Student: What is the target, and where does the binder sit on it?

Tutor: It is the regulatory protein RecX from Gammaproteobacteria. The site is mostly helical and rich in arginine, with aromatic patches among the charges. Every structure and binding verdict here comes from computation, not from experiment.

Student: The target sequence is: MGMASDAEVRETAIRLLARREHSRRELAFKLDGRGFDREQVDPILDDLESRGLLSDVRFAEFFVRSRVSNGCGPLRIRAELRERGVEDGVIAGQLAEVDADWCELAAQVRRKRFGEPIPGEFKQRAKQMRFLQYRGFESEQIRAAVRGDEWD

The starting minibinder, 85 residues long, is: SEEEEKNKKKAAELIEQFDELAKIGKEIQKKDEFSEEDKAKIASLVPQLKAILDELEELAFELDDPEIMNYVYQLYDFLIFDLAN

The two are predicted to dock like this:
């Protein structure tokens, strides 16, 4: 019968944000799943953004850190942040600002999956490169990982 | 290929195991507030679910199926970001 009060929507949003950072799109999606009307939700999210309780920048920073620690490359991280509704400028800024050596991360991911030896045979090298592509690493990072930083 | 069918069967079993355990975490995630028991339950589920996904990723890669690989990374996203946080 009635719509939820603004207080109910705000209280629910604040409880979700207290657990972790959310992008605006993710939080809106969760509130929609709880049956709250979008026209009621949007002004409340605007207010939470103005107060600094909701921030796509903090969400993106948190997300990038989490995915790096789990061995994800920058191409997959970018795609996942876009899915969460983060603007490209924010994504680029956070990928540039994170203190991550992508070449070293790709090398670590390769070693964990395939072992320490650098692949000598073309077939093994191609297999390892394909795996790193699935993990979302860029071509230069992948080449460095499978050749051990050797110059051609 | 007998090995390929064995890998597909094992992958299906791992997906079922993941779904059963993940269901528990998903029900907790519907709550607005977590009890200490809820937090402890989620913390115990995360390493179990991760172990299942690590094995599933390996099988999916050996099957060389991009759709299964993409699904695995969607499940990692759920585990790492939605459930563990």

Each mutant makes swaps in the current lead, the best binder so far. What happens with M69Y and F81Y, both in helix 3?

Tutor: This mutant is less likely to bind, by the model. Y69 still rests against target Y134 and adds a hydrogen bond to R135. Y81 stays among target F59, F62 and F63 and hydrogen-bonds to the backbone of E21, but leaves R84. With so much retained or gained, the contacts do not readily explain the decline.

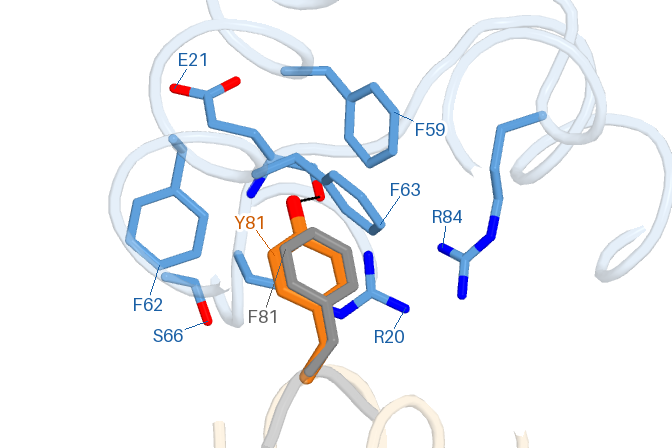
Binder swap F81Y, old side chain gray and new orange, with target residues including E21, F59, F62 and F63 in blue. Dashes in these pictures mark polar contacts in a single prediction; some don't hold up in repeat predictions, and the text doesn't count them.

Student: What about D32N in a loop, with F61H in helix 2?

Tutor: The model makes binding far less likely and finds no reliable placement. D32 forms salt bridges with target R15 and R34, which neutral asparagine cannot do. F61 lies against target F114, F131 and Y134, a patch that may suit polar histidine poorly. Either swap could be responsible.

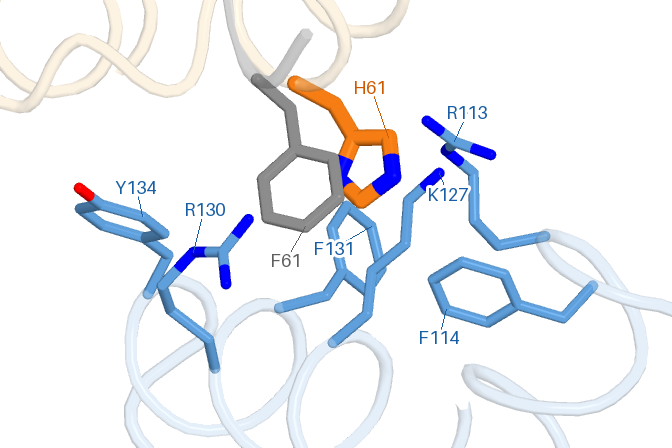
F61H laid onto the earlier pose, near target F114, R130, F131 and Y134.

Student: And E58D with Y73L?

Tutor: Less likely to bind, by the model, with an uncertain pose. E58 in helix 2 only grazes target R113. Y73 in helix 3 meets target R76, Y134 and R135, and leucine could not keep its hydrogen bond to R135.

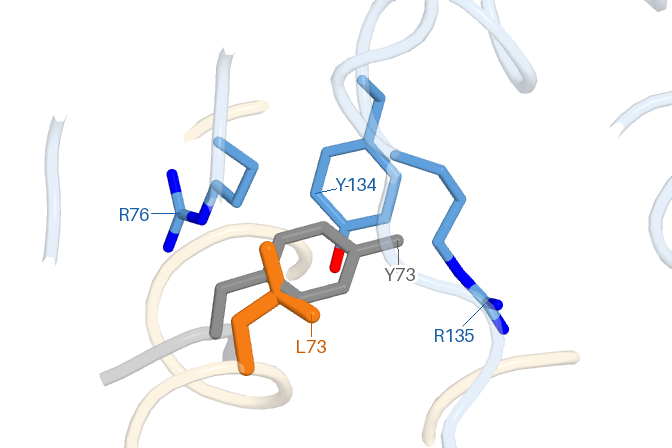
Y73L beside target R76, Y134 and R135.

Student: How do M69R and N85Q fare?

Tutor: Binding becomes far less likely in the prediction, and no dependable pose emerges. M69 touches target Y134, while N85, at the binder's end, touches target R20 and F62. An arginine may be unwelcome near such a positive surface, but its effect is not isolated.

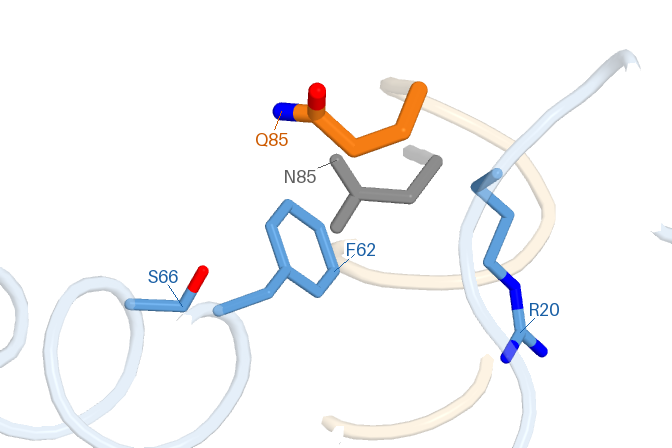
N85Q beside target R20, F62 and S66.

Student: What of F34H with F61P?

Tutor: The model rates this mutant far less likely to bind and cannot place it with confidence. Loop residue F34 leans on target R19, and histidine offers a smaller, more polar face. Proline removes the ring that meets target F131 and Y134, and may also distort helix 2.

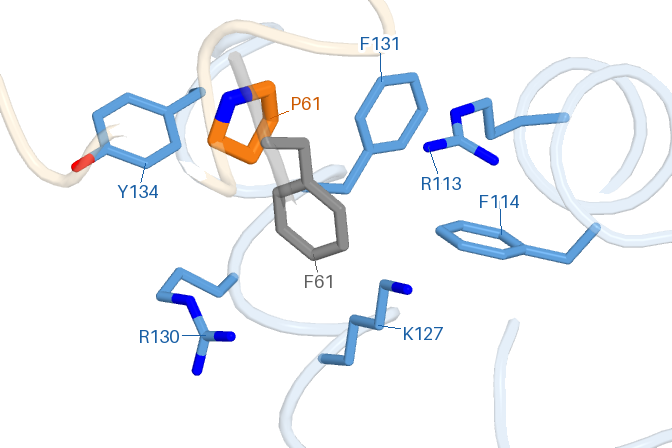
F61P near target F114, R130, F131 and Y134.

Student: And E33Q with P66I?

Tutor: These leave the binder less likely to bind, by the model. Loop residue E33 rests on target R15, and P66 in helix 3 just brushes target Y134. Losing a negative charge near arginine could matter, though the new pose is too uncertain to tell.

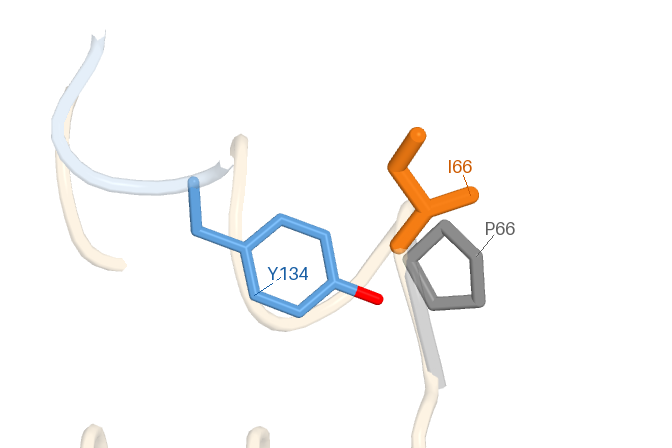
P66I beside target Y134.

Student: What do F34E and Y73E do?

Tutor: By the model, they make binding far less likely, with no trustworthy pose. Glutamate might seem a natural partner for target R19, R76 and R135, but the original rings lie against those arginines. Charge alone apparently does not replace that packing at one or both positions.

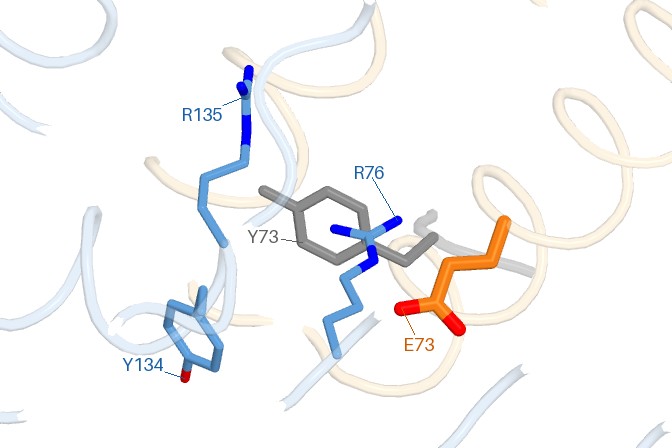
Y73E beside target R76, Y134 and R135.

Student: Suppose F34E comes with F61Q instead?

Tutor: That mutant is also predicted to be far less likely to bind, and its placement is unresolved. It gives up the ring on target R19 and the ring on target F131 and Y134. Flexible polar side chains probably cover these surfaces poorly.

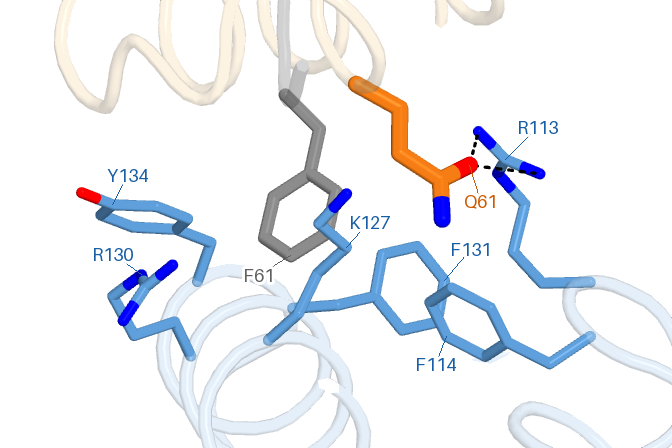
F61Q near target F114, R130, F131 and Y134.

Student: What about E57T and E62M, both in helix 2?

Tutor: Far less likely to bind, says the model, which settles on no firm pose. E57 pairs with target R135, and E62 with target R113 and K127. Neither replacement can form salt bridges, a plausible cause. The starting design remains the current lead.

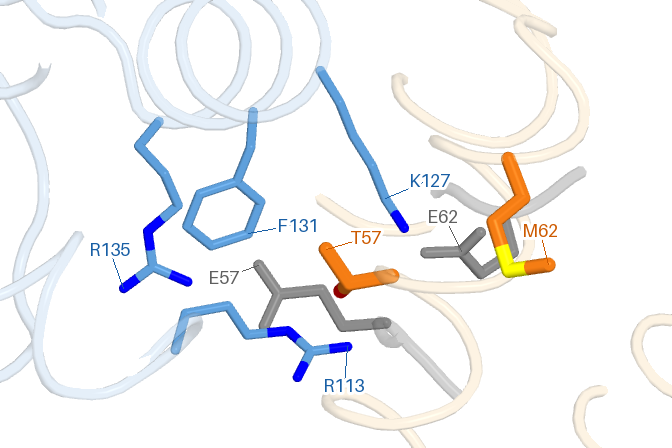
E57T and E62M with target R113, K127, F131 and R135.

Student: And E58K with A84S?

Tutor: This mutant is more likely to bind, by the model, and becomes the current lead. K58 only skims target R113, as E58 does, and loop position 84 has no lasting target contact either way. Binder F81 even loses its backbone hydrogen bond to target R20. The contacts leave the gain unexplained.

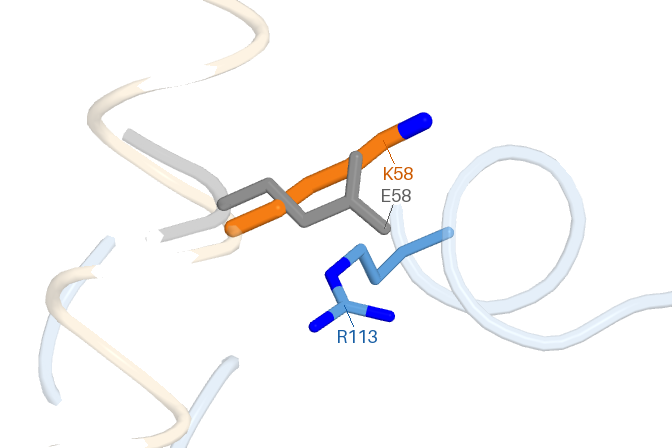
E58K beside target R113.

Student: How about M69A and Q74K in helix 3?

Tutor: The model judges binding less likely, so the current lead stands. Alanine keeps methionine's contact with target Y134, and position 74 stays without a steady partner. Elsewhere, binder F61 loses target F114, and binder E62 its salt bridge to target R113. Neither swap can be blamed alone.

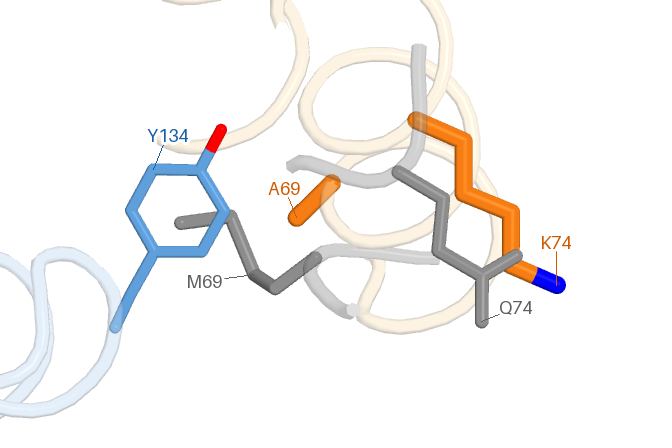
M69A and Q74K with target Y134.

Student: What happens with P66L, Y73K and F78D, all in helix 3?

Tutor: Together they make binding more likely, by the model, and all three carry forward. K73 still lies along target R76 and Y134 but drops tyrosine's contacts with R135. L66 and D78 have no steady partners. Binder E57 gains a hydrogen bond to target Y134, and binder K50 no longer sits near the like charge of target K112. Aspartate at 78 may also suit the positive site, though the credit cannot be divided.

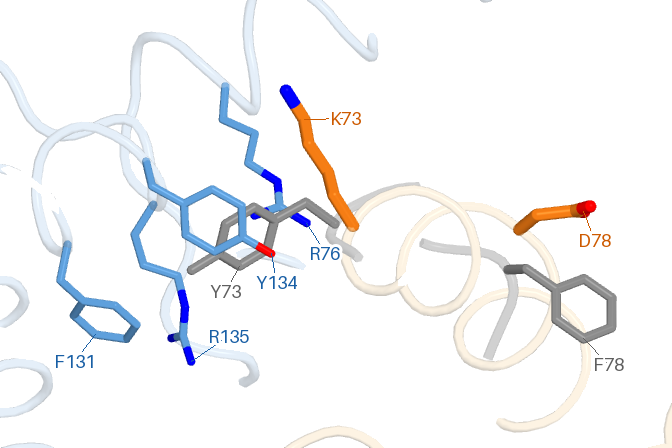
Y73K and F78D with target R76, F131, Y134 and R135.

Student: And D32E, K73Y and Y76H?

Tutor: Compared with the current lead, binding is predicted to be less likely. E32 preserves the salt bridges to target R15 and R34 and reaches L16. Binder position 76, in helix 3, remains marginal. Y73 touches target R76 but not Y134, and binder E57 loses its hydrogen bond to that tyrosine, so a looser hold on it may contribute.

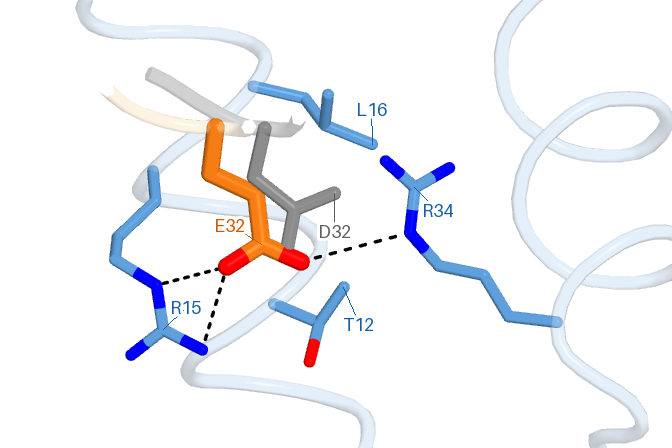
D32E with target T12, R15, L16 and R34.

Student: What about F61W, Y76M and D82F?

Tutor: Less likely to bind, by the model, and in a different pose. W61 leaves the patch of target R130, F131 and Y134, and M76 has no steady contact. In helix 3, D82's salt bridges, including those to target R19 and R20, give way to a glancing contact between F82 and target R113. Added bulk or lost charge could each upset the fit.

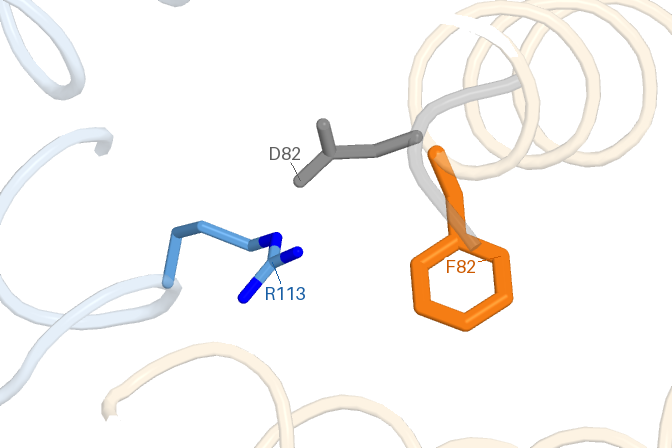
D82F near target R113, with the old binder laid onto the new pose.

Student: How does M69A fare with V72I, also in helix 3?

Tutor: The model finds this pair more likely to bind, and both swaps join the current lead. A69 retains the packing and backbone hydrogen bond with target Y134, while I72 loses valine's faint touch there. Binder L66 now meets target R130, and binder N70 contacts target Y134 and hydrogen-bonds to R76. The helix may settle differently. Since M69A also appears in a losing mutant, alanine alone is no assured gain.

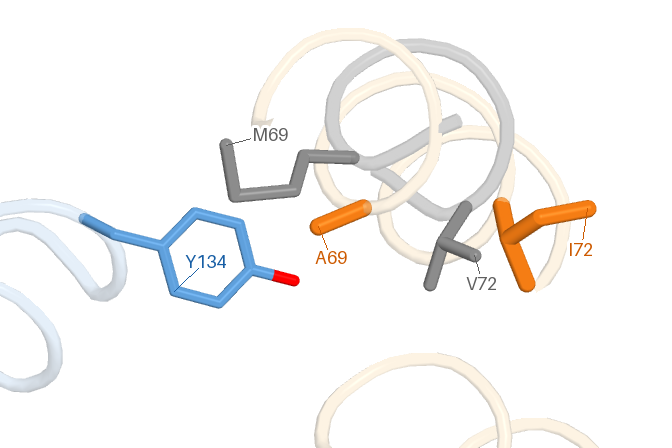
M69A and V72I with target Y134.

Student: And N7L, I15V and D82E?

Tutor: Predicted binding is far less likely, and the pose changes. Positions 7 and 15 in helix 1 have no steady target contact before or after. D82 has a backbone hydrogen bond to target R19 and a salt bridge to R20, whereas E82 pairs with target R113 instead.

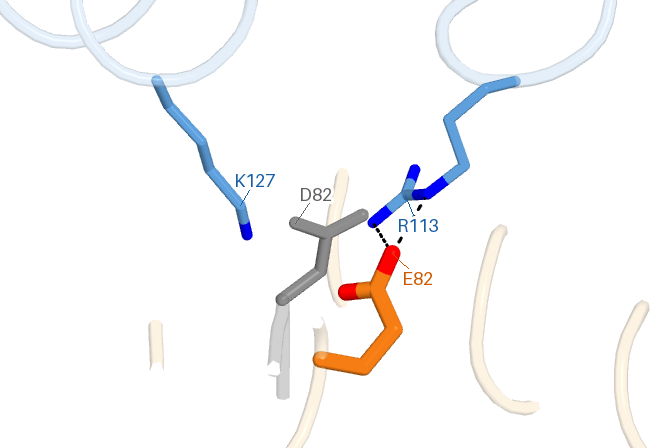
D82E near target R113 and K127, with the old binder laid onto the new pose.

Student: What if I15V and D82E come with V46A?

Tutor: Again the model calls it far less likely to bind. The pose differs, with E82 trading target R19 and R20 for R113. Neither position 15 nor position 46, in helix 2, holds the target. Glutamate's extra length may matter, but both D82E mutants also carry I15V, which could disturb the binder's own packing.

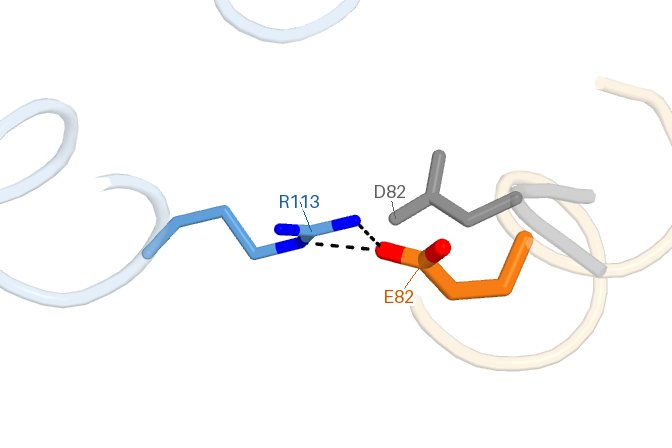
D82E near target R113, with the old binder overlaid on the new pose.

Student: What do I80Q, F81W and D82I do in helix 3?

Tutor: They make the mutant far less likely to bind, by the model. The pose shifts: W81 lies on target R19, away from F59, F62 and F63, and I82 loses aspartate's partners. Position 80 goes from grazing target N70 to engaging target F62 and R67, while binder D32 loses its salt bridges. Tryptophan may be too large for the aromatic patch, though the lost charge could matter too.

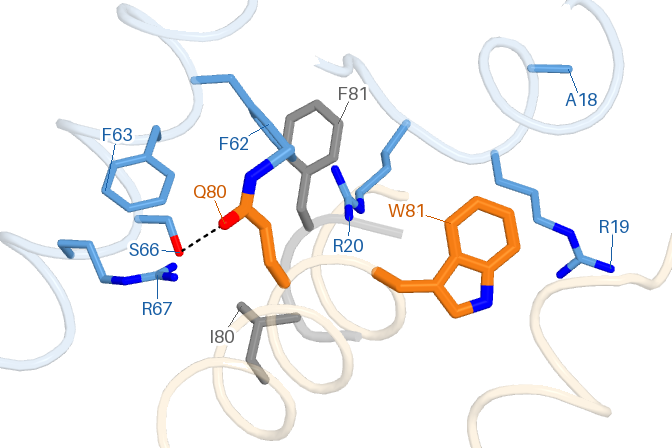
F81W and I80Q near target R19, F62, F63 and R67, with the old binder laid onto the new pose.

Student: Which design is best overall?

Tutor: The one carrying E58K, P66L, M69A, V72I, Y73K, F78D and A84S. By the model, it is far more likely to bind than the start, with a confidently predicted interface.

Its sequence is: SEEEEKNKKKAAELIEQFDELAKIGKEIQKKDEFSEEDKAKIASLVPQLKAILDELEKLAFELDDLEIANYIKQLYDDLIFDLSN

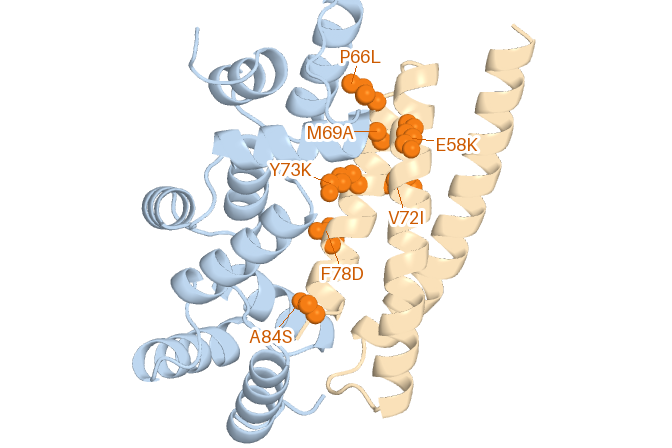
The whole final complex, target pale blue and binder pale orange, with side chains that differ from the start as orange spheres.

Student: So what does this target want from a binder?

Tutor: The predictions favor phenylalanine anchors surrounded by acidic side chains. Binder F61 covers target R130, F131 and Y134, binder F81 fills the patch of target F59, F62 and F63, and binder F34 rests on target R19.

Among the binder's acids, D32 pairs with target R15 and R34, E57 with R135, E62 with K127, D64 with R130, D78 with R67 and R84, and D82 with R20. Around target Y134, the favored binder combination is a small A69, a polar N70 that also bonds to target R76, and the long chain of K73.

The predictions argue against making the anchors polar or bulkier, putting proline at 61, neutralizing the paired acids, or replacing D82, perhaps even with glutamate. Every mutant combines swaps, so these preferences for single positions remain inferences.